Side-chain replacements in an antibody Fv against a YfcL family protein

The target is a YfcL family protein from Oceanospirillaceae: MSEFLKSADLAYTNLSQREMAAGDNTDLLFFLSYLLGHLSLVSSCDQAEDLDATALTLGMDKSLEAAFAVDRLSDQDKDGIKSLWQEIVAEIRL

The starting Fv is: VH: QVQLQESGPGLVKPSQTLSLTCSFSGFSLSTPGREVGWIRQPSGKGLEWLAHIDDEDEKNYNPSLKSRLTISKDTSKNQVSLKITSVTAADTAVYFCARMLTSKDPNPSWGQGTLVTVSS VL: DIQMTQSTSSLSASVGDRVTITCRASQSIIAWLNWYQQKPGKAVKLLIYWVKYLQSGVPSRFSGSGSGTDYTLTISSLQQEDFATYFCQQDRGSTSTFGQGTKLEIK

Predicted starting complex, target first:
């Protein structure tokens, strides 16, 4: 499995564990669902077997930046989503 | 206890303006992230979103109907209103108002709906 | 504008069946997919929000899944009270659209 796909699997596992632990924290549940949806989109690319872990973070940053231009998100939501993703990146050592 | 109730004319003649009022209780539209909207359902058909308005007075309309729709609010009265100009028989439907699901408010609630018939 | 398509307008099933209802978006909607239940004479009820989270009071036999453009609602063991019409909804961006609905009928 490429380093891209290994990193995506680790991110999925971490996000899913946080989802199970989130309780009724509405903001956190939204941020987790948002990131899982973007991760699914980015990790399903045709070139996934040839990519490295840096391609995952670049792909996610690009995907989130494009979505922030069209989605109805407050600045606080945008900051929360980005902060959560950076926590995931740090925890899986990307 | 969140409740929403639609009030409308029941019967409207073609070419007239349809005016609807949503009166709600158990929440305030001044709460950040709160949104109230209108959805309609012609008999035996699906749901069609019409418009919504939020706590900051941002208004969004169904693009296919936008030229005929006006949504407004009176936060102090807990009311949201919708006007539809130049009605035809195609506007005959049950009209629902709803507290909308948003990223800040995952607890939507719908009114029971009010039937409006457009007939000559 | 994002269009939502529920390809099946009516589905017949028996109590105890596993039922899957599908919804396709004309473009990616990420997390902005919800499922509603409508029964005659009752208020429209949210079942599942943001793809897969059950609304309070919704039985665990309901589940949601999907990503990108393809989403599903699953009822693992159909009950008598589950015969209703089911709508998907997208709420991405400034507008909202519903699927046409799937009516679930007793076989």

The site is mostly helical. It combines nonpolar and aromatic residues, including Leu29, Phe30 and Tyr34, with the acids Glu19, Asp27 and Asp77, and a loop bearing Asp71, Arg72 and Leu73.

Binder residues are labelled VH or VL and numbered sequentially along each chain; unlabelled residues belong to the target. Each mutant is compared with the parent, the best design so far. All structures and effects on binding are a prediction model's estimates, and none has been measured.

Q: VL Arg92, in CDR-L3, lies against Asp71 and forms a salt bridge with it. What does VL Arg92Trp do?

A: It is predicted to destabilize the complex greatly. The tryptophan cannot be placed reliably, but losing the charge that pairs with Asp71 is a likely cause.

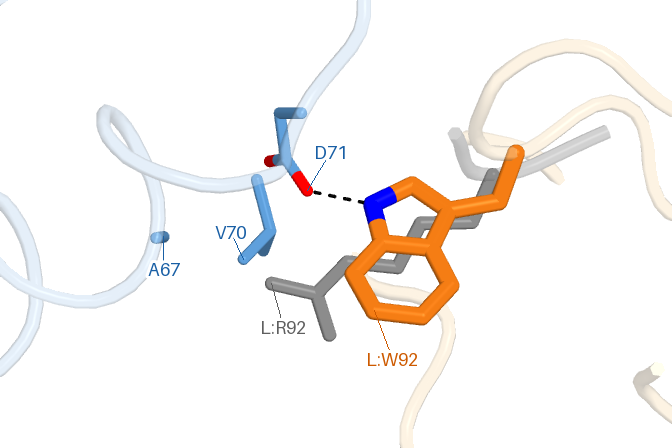
VL Arg92Trp, with the old side chain in gray, the new one in orange, and target Ala67, Val70 and Asp71 in blue. Dashes in these pictures mark polar contacts in a single prediction; the text follows the consensus of the predictions, so the two can differ.

Q: VL Ile30, in CDR-L1, rests on Gly37 and His38. How does VL Ile30Gln fare?

A: Strong destabilization is predicted, and the new contacts are uncertain. Glycine leaves the helix surface exposed, and a nonpolar side chain probably covers it better than a flexible amide.

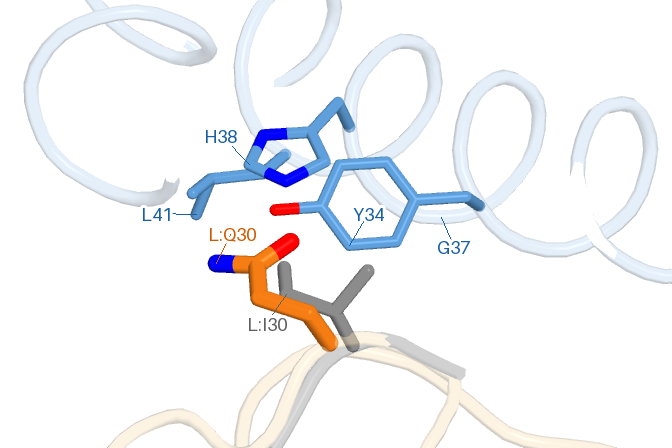
VL Ile30Gln beside target Tyr34, Gly37, His38 and Leu41.

Q: VH Glu35, in CDR-H1, makes a salt bridge with Arg72. What follows from VH Glu35Asp?

A: This mutant is predicted to destabilize the complex. Its geometry is unresolved, but aspartate keeps the charge and is one carbon shorter, so reach may be the problem.

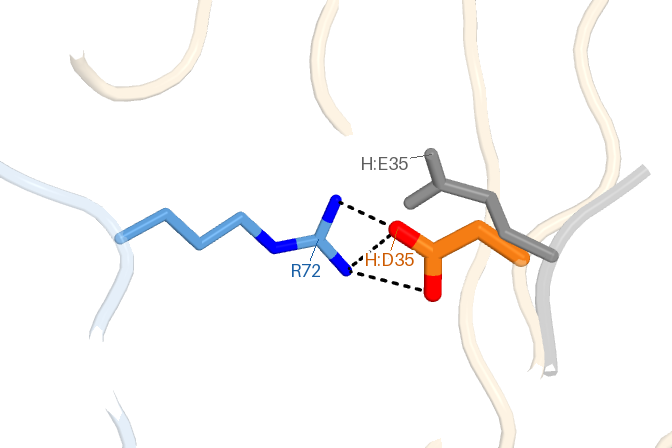
VH Glu35Asp beside target Arg72.

Q: VL Trp50, in CDR-L2, covers Leu29 and Phe30, and its backbone hydrogen-bonds to Ser33. What happens with VL Trp50Tyr?

A: The complex is predicted to be much less stable, with no dependable placement for the tyrosine. A smaller ring presumably covers less of this nonpolar patch.

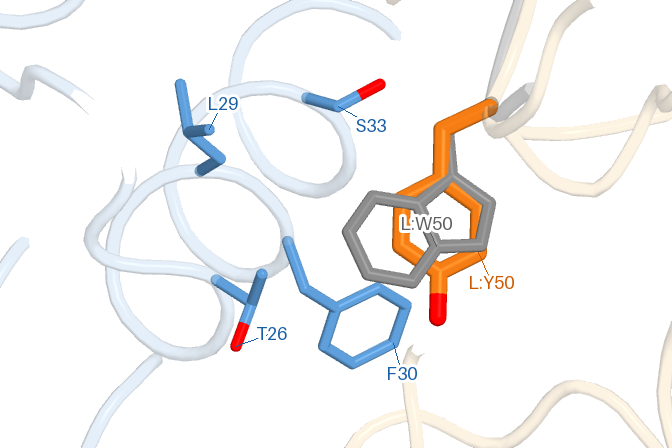
VL Trp50Tyr with target Thr26, Leu29, Phe30 and Ser33.

Q: And if that tryptophan over Leu29 and Phe30 becomes phenylalanine, in VL Trp50Phe?

A: The replacement is predicted to destabilize the complex, though less severely than tyrosine. Contacts are again uncertain. Both rings offer less surface than tryptophan, and tyrosine may also pay for burying a hydroxyl.

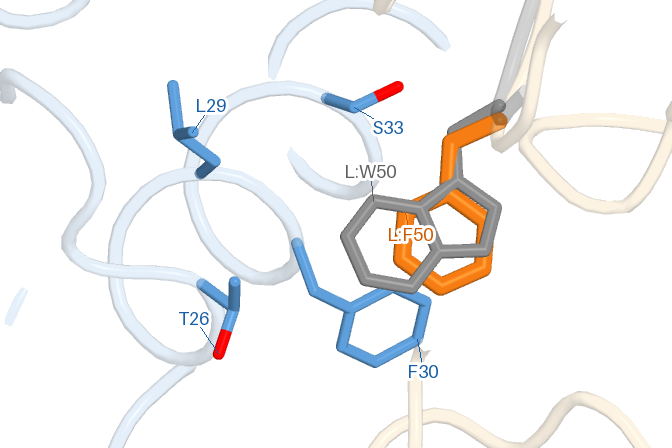
VL Trp50Phe with target Thr26, Leu29, Phe30 and Ser33.

Q: VL Tyr53, in CDR-L2, touches Glu19, Leu29 and Ser33, and hydrogen-bonds to Glu19 and the Leu29 backbone. What is the effect of VL Tyr53Arg?

A: It is predicted to stabilize the complex, and this mutant becomes the parent. Arginine still touches Glu19 and Leu29, hydrogen-bonds to Ser33, and forms a salt bridge with Glu19 that probably explains the gain. Elsewhere, VL Trp50 trades its bond to Ser33 for packing, VL Ala31 leaves Ser33, and VH Ser103 loses a hydrogen bond to Asp77.

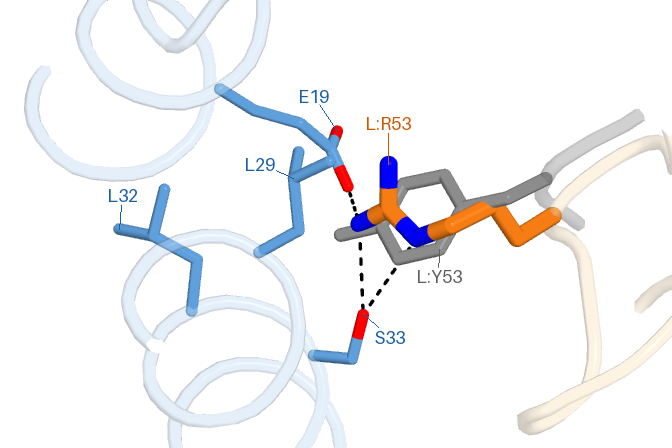
VL Tyr53Arg with target Glu19, Leu29, Leu32 and Ser33.

Q: VH Ser103, in CDR-H3, now just rests against Phe30. How does VH Ser103Asn compare?

A: The prediction is a more stable complex, so the replacement is carried forward. Asparagine keeps the Phe30 contact and restores the hydrogen bond to Asp77, plausibly through its longer reach. VL Arg53 meanwhile loses its packing against Glu19 and its bond to Ser33.

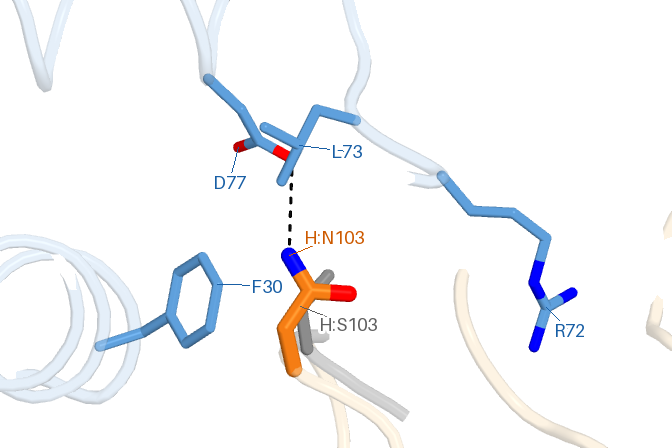
VH Ser103Asn among target Phe30, Arg72, Leu73 and Asp77.

Q: VL Gly93, in CDR-L3, only grazes Val70, Asp71 and Arg72. What does VL Gly93Pro do?

A: Proline is predicted to destabilize the complex sharply. It brushes Asp71 and Arg72, and VL Arg53 even gains interactions, so contacts do not explain the result. The loop may need a backbone shape that proline cannot adopt.

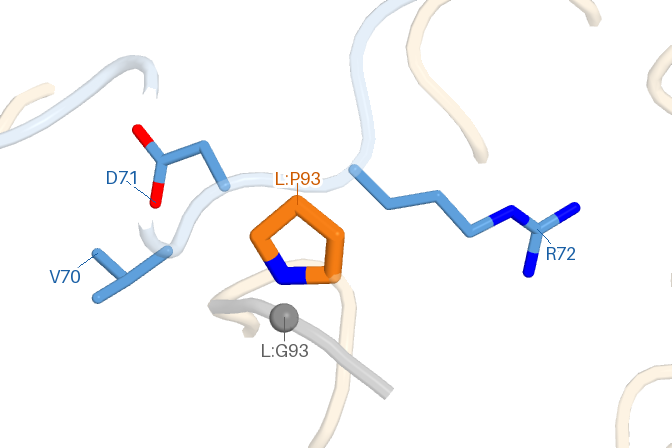
VL Gly93Pro near target Val70, Asp71 and Arg72.

Q: VL Trp32, in CDR-L1, nestles among Phe30, Tyr34, Asp71 and Leu73, with a hydrogen bond to Asp71. What comes of VL Trp32Tyr?

A: Predicted stability is about unchanged, and the parent keeps tryptophan. Tyrosine gives up Leu73 and the hydrogen bond, while VH Asn103 switches its bond from Asp77 to the Arg72 backbone. New packing by VL Ala31 and VL Arg53 may offset the losses.

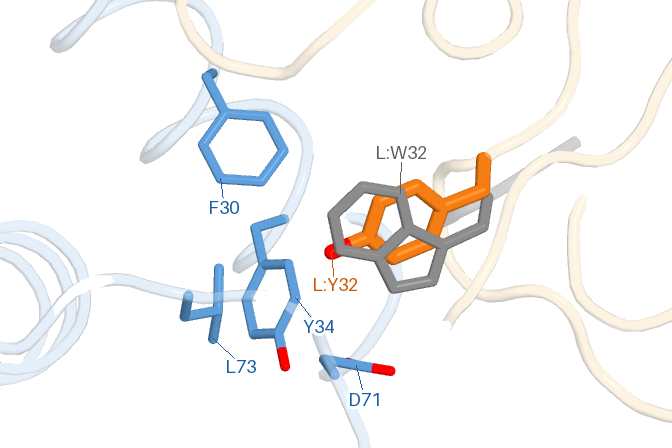
VL Trp32Tyr among target Phe30, Tyr34, Asp71 and Leu73.

Q: VH Asn103 touches Phe30 and hydrogen-bonds to Asp77. What about VH Asn103Asp?

A: A large destabilization is predicted. No trustworthy arrangement emerges, but exchanging a hydrogen-bond donor for a negative charge probably sets up repulsion with Asp77.

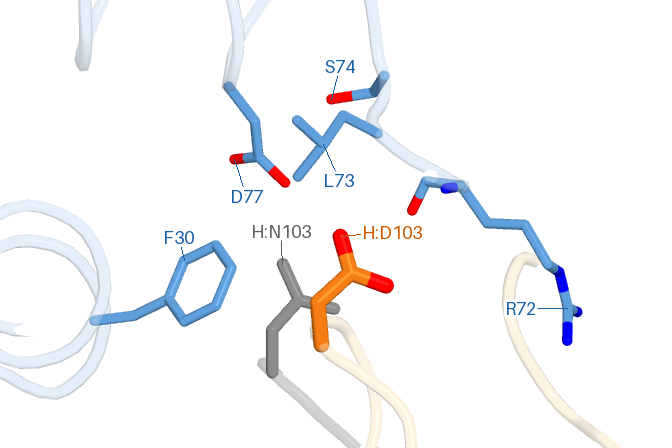
VH Asn103Asp with target Phe30, Arg72, Leu73, Ser74 and Asp77.

Q: VL Ala31, in CDR-L1, sits against Tyr34. How does VL Ala31Pro fare?

A: This mutant is predicted to stabilize the complex and takes over as parent. Proline keeps the Tyr34 contact, while VL Arg92 gains Val70 and VL Ile30 loses Leu41. These shifts explain little; proline may instead stiffen the loop in a shape that suits the target.

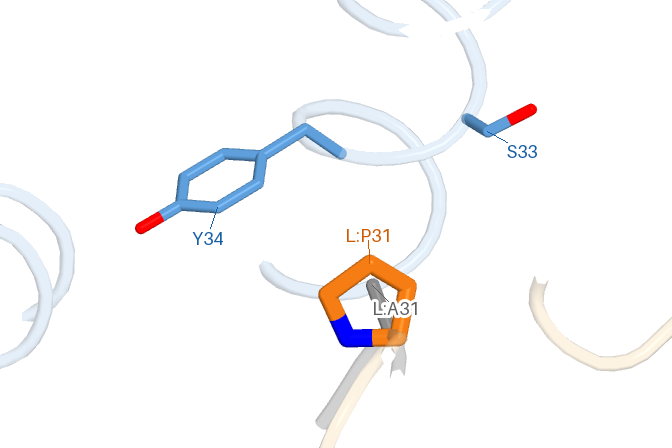
VL Ala31Pro beside target Ser33 and Tyr34.

Q: VL Arg92 now lies against Val70 as well as its salt-bridge partner Asp71. What happens with VL Arg92Thr?

A: Threonine is predicted to destabilize the complex. Its backbone hydrogen-bonds to that of Arg72, which apparently cannot make up for the lost charge pair and packing. The framework residue VL Ser67 also loses its hydrogen bond to Ser40.

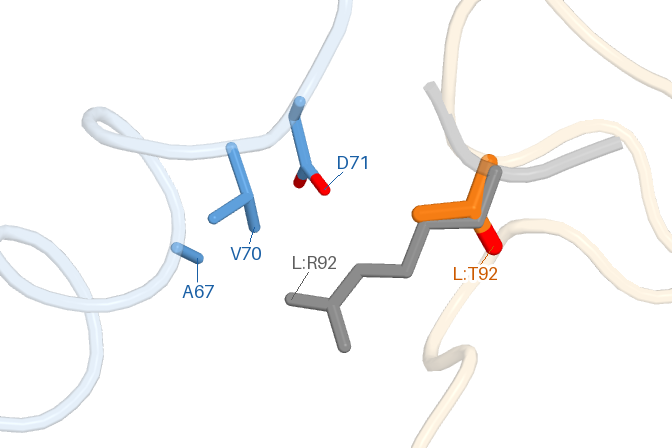
VL Arg92Thr near target Ala67, Val70 and Asp71.

Q: VL Trp32 still contacts Phe30, Tyr34, Asp71 and Leu73. What does VL Trp32Tyr do with VL Pro31 next door?

A: This time the complex is predicted to be less stable. Leu73 and the bond to Asp71 are lost again, and VH Asn103 switches partners as before. VL Lys52 gains a salt bridge with Glu19, but the earlier compensating packing does not appear. Perhaps a stiffer loop adapts less well to the smaller ring.

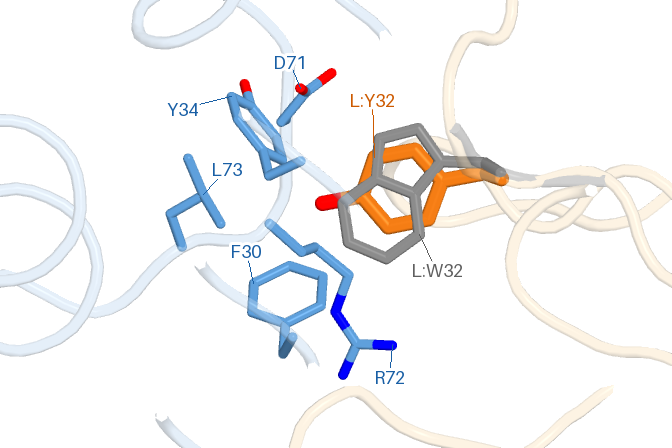
VL Trp32Tyr with target Phe30, Tyr34, Asp71, Arg72 and Leu73.

Q: VL Arg92 touches Val70 and pairs with Asp71. How does VL Arg92Phe compare?

A: It is predicted to destabilize the complex severely. Phenylalanine retains only the Val70 contact. All three replacements here remove the salt bridge, and the two aromatics may do worst because they also put a bulky nonpolar ring near an acid.

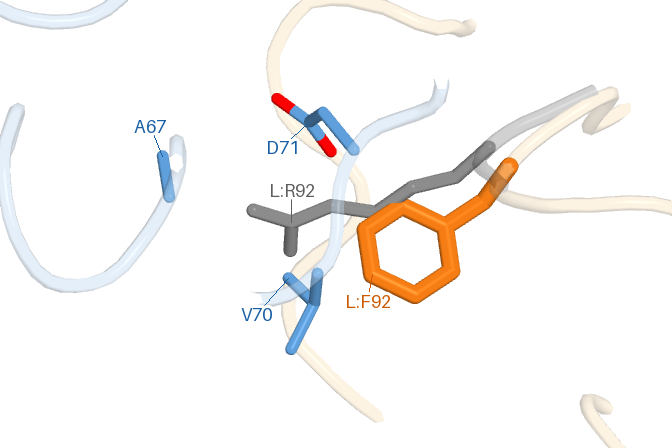
VL Arg92Phe near target Ala67, Val70 and Asp71.

Q: VH Asn103 still meets Phe30 and bonds to Asp77. What does VH Asn103Asp do in the parent carrying VL Pro31?

A: Destabilization is predicted again, though less than before, and the parent stands. Aspartate stays against Phe30 but brings its negative charge close to Asp77, which supports repulsion as the cause. VH His52 gains a hydrogen bond to Arg72, apparently too little to compensate.

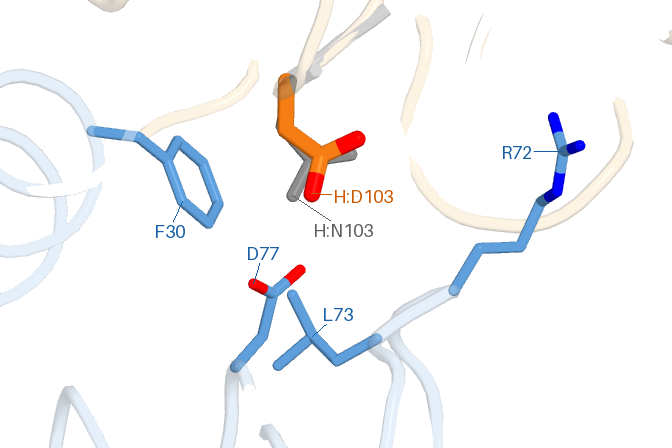
VH Asn103Asp among target Phe30, Arg72, Leu73 and Asp77.

The best design carries VL Tyr53Arg, VH Ser103Asn and VL Ala31Pro, and is predicted to form a far more stable complex than the starting Fv: VH: QVQLQESGPGLVKPSQTLSLTCSFSGFSLSTPGREVGWIRQPSGKGLEWLAHIDDEDEKNYNPSLKSRLTISKDTSKNQVSLKITSVTAADTAVYFCARMLTNKDPNPSWGQGTLVTVSS VL: DIQMTQSTSSLSASVGDRVTITCRASQSIIPWLNWYQQKPGKAVKLLIYWVKRLQSGVPSRFSGSGSGTDYTLTISSLQQEDFATYFCQQDRGSTSTFGQGTKLEIK

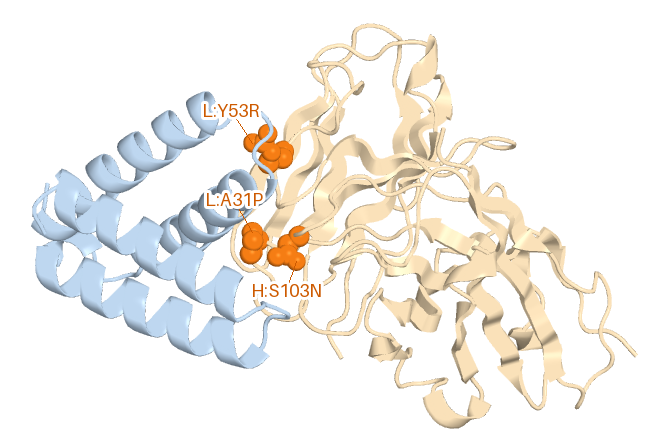
The whole final complex, with the target in pale blue, the binder in pale orange and the side chains that differ from the start as orange spheres.

For this target, the predictions favor a nonpolar core ringed by partners for its charges. In the core, they favor tryptophan at VL 32 and VL 50 around Phe30, isoleucine at VL 30 over Gly37, and proline at VL 31 against Tyr34. Around it, they favor arginine at VL 53 for Glu19 and at VL 92 for Asp71, asparagine at VH 103 for Asp77, and glutamate at VH 35 for Arg72. The modelled interface also pairs VH Lys104 with Asp27 and Asp77, and VH Asp54 and VH Glu58 with Arg72, though no mutant tests these positions.

The predictions argue against smaller rings in the core, a polar amide at VL 30, a shorter acid at VH 35, an acid facing Asp77, an uncharged residue at VL 92, and proline in place of VL Gly93.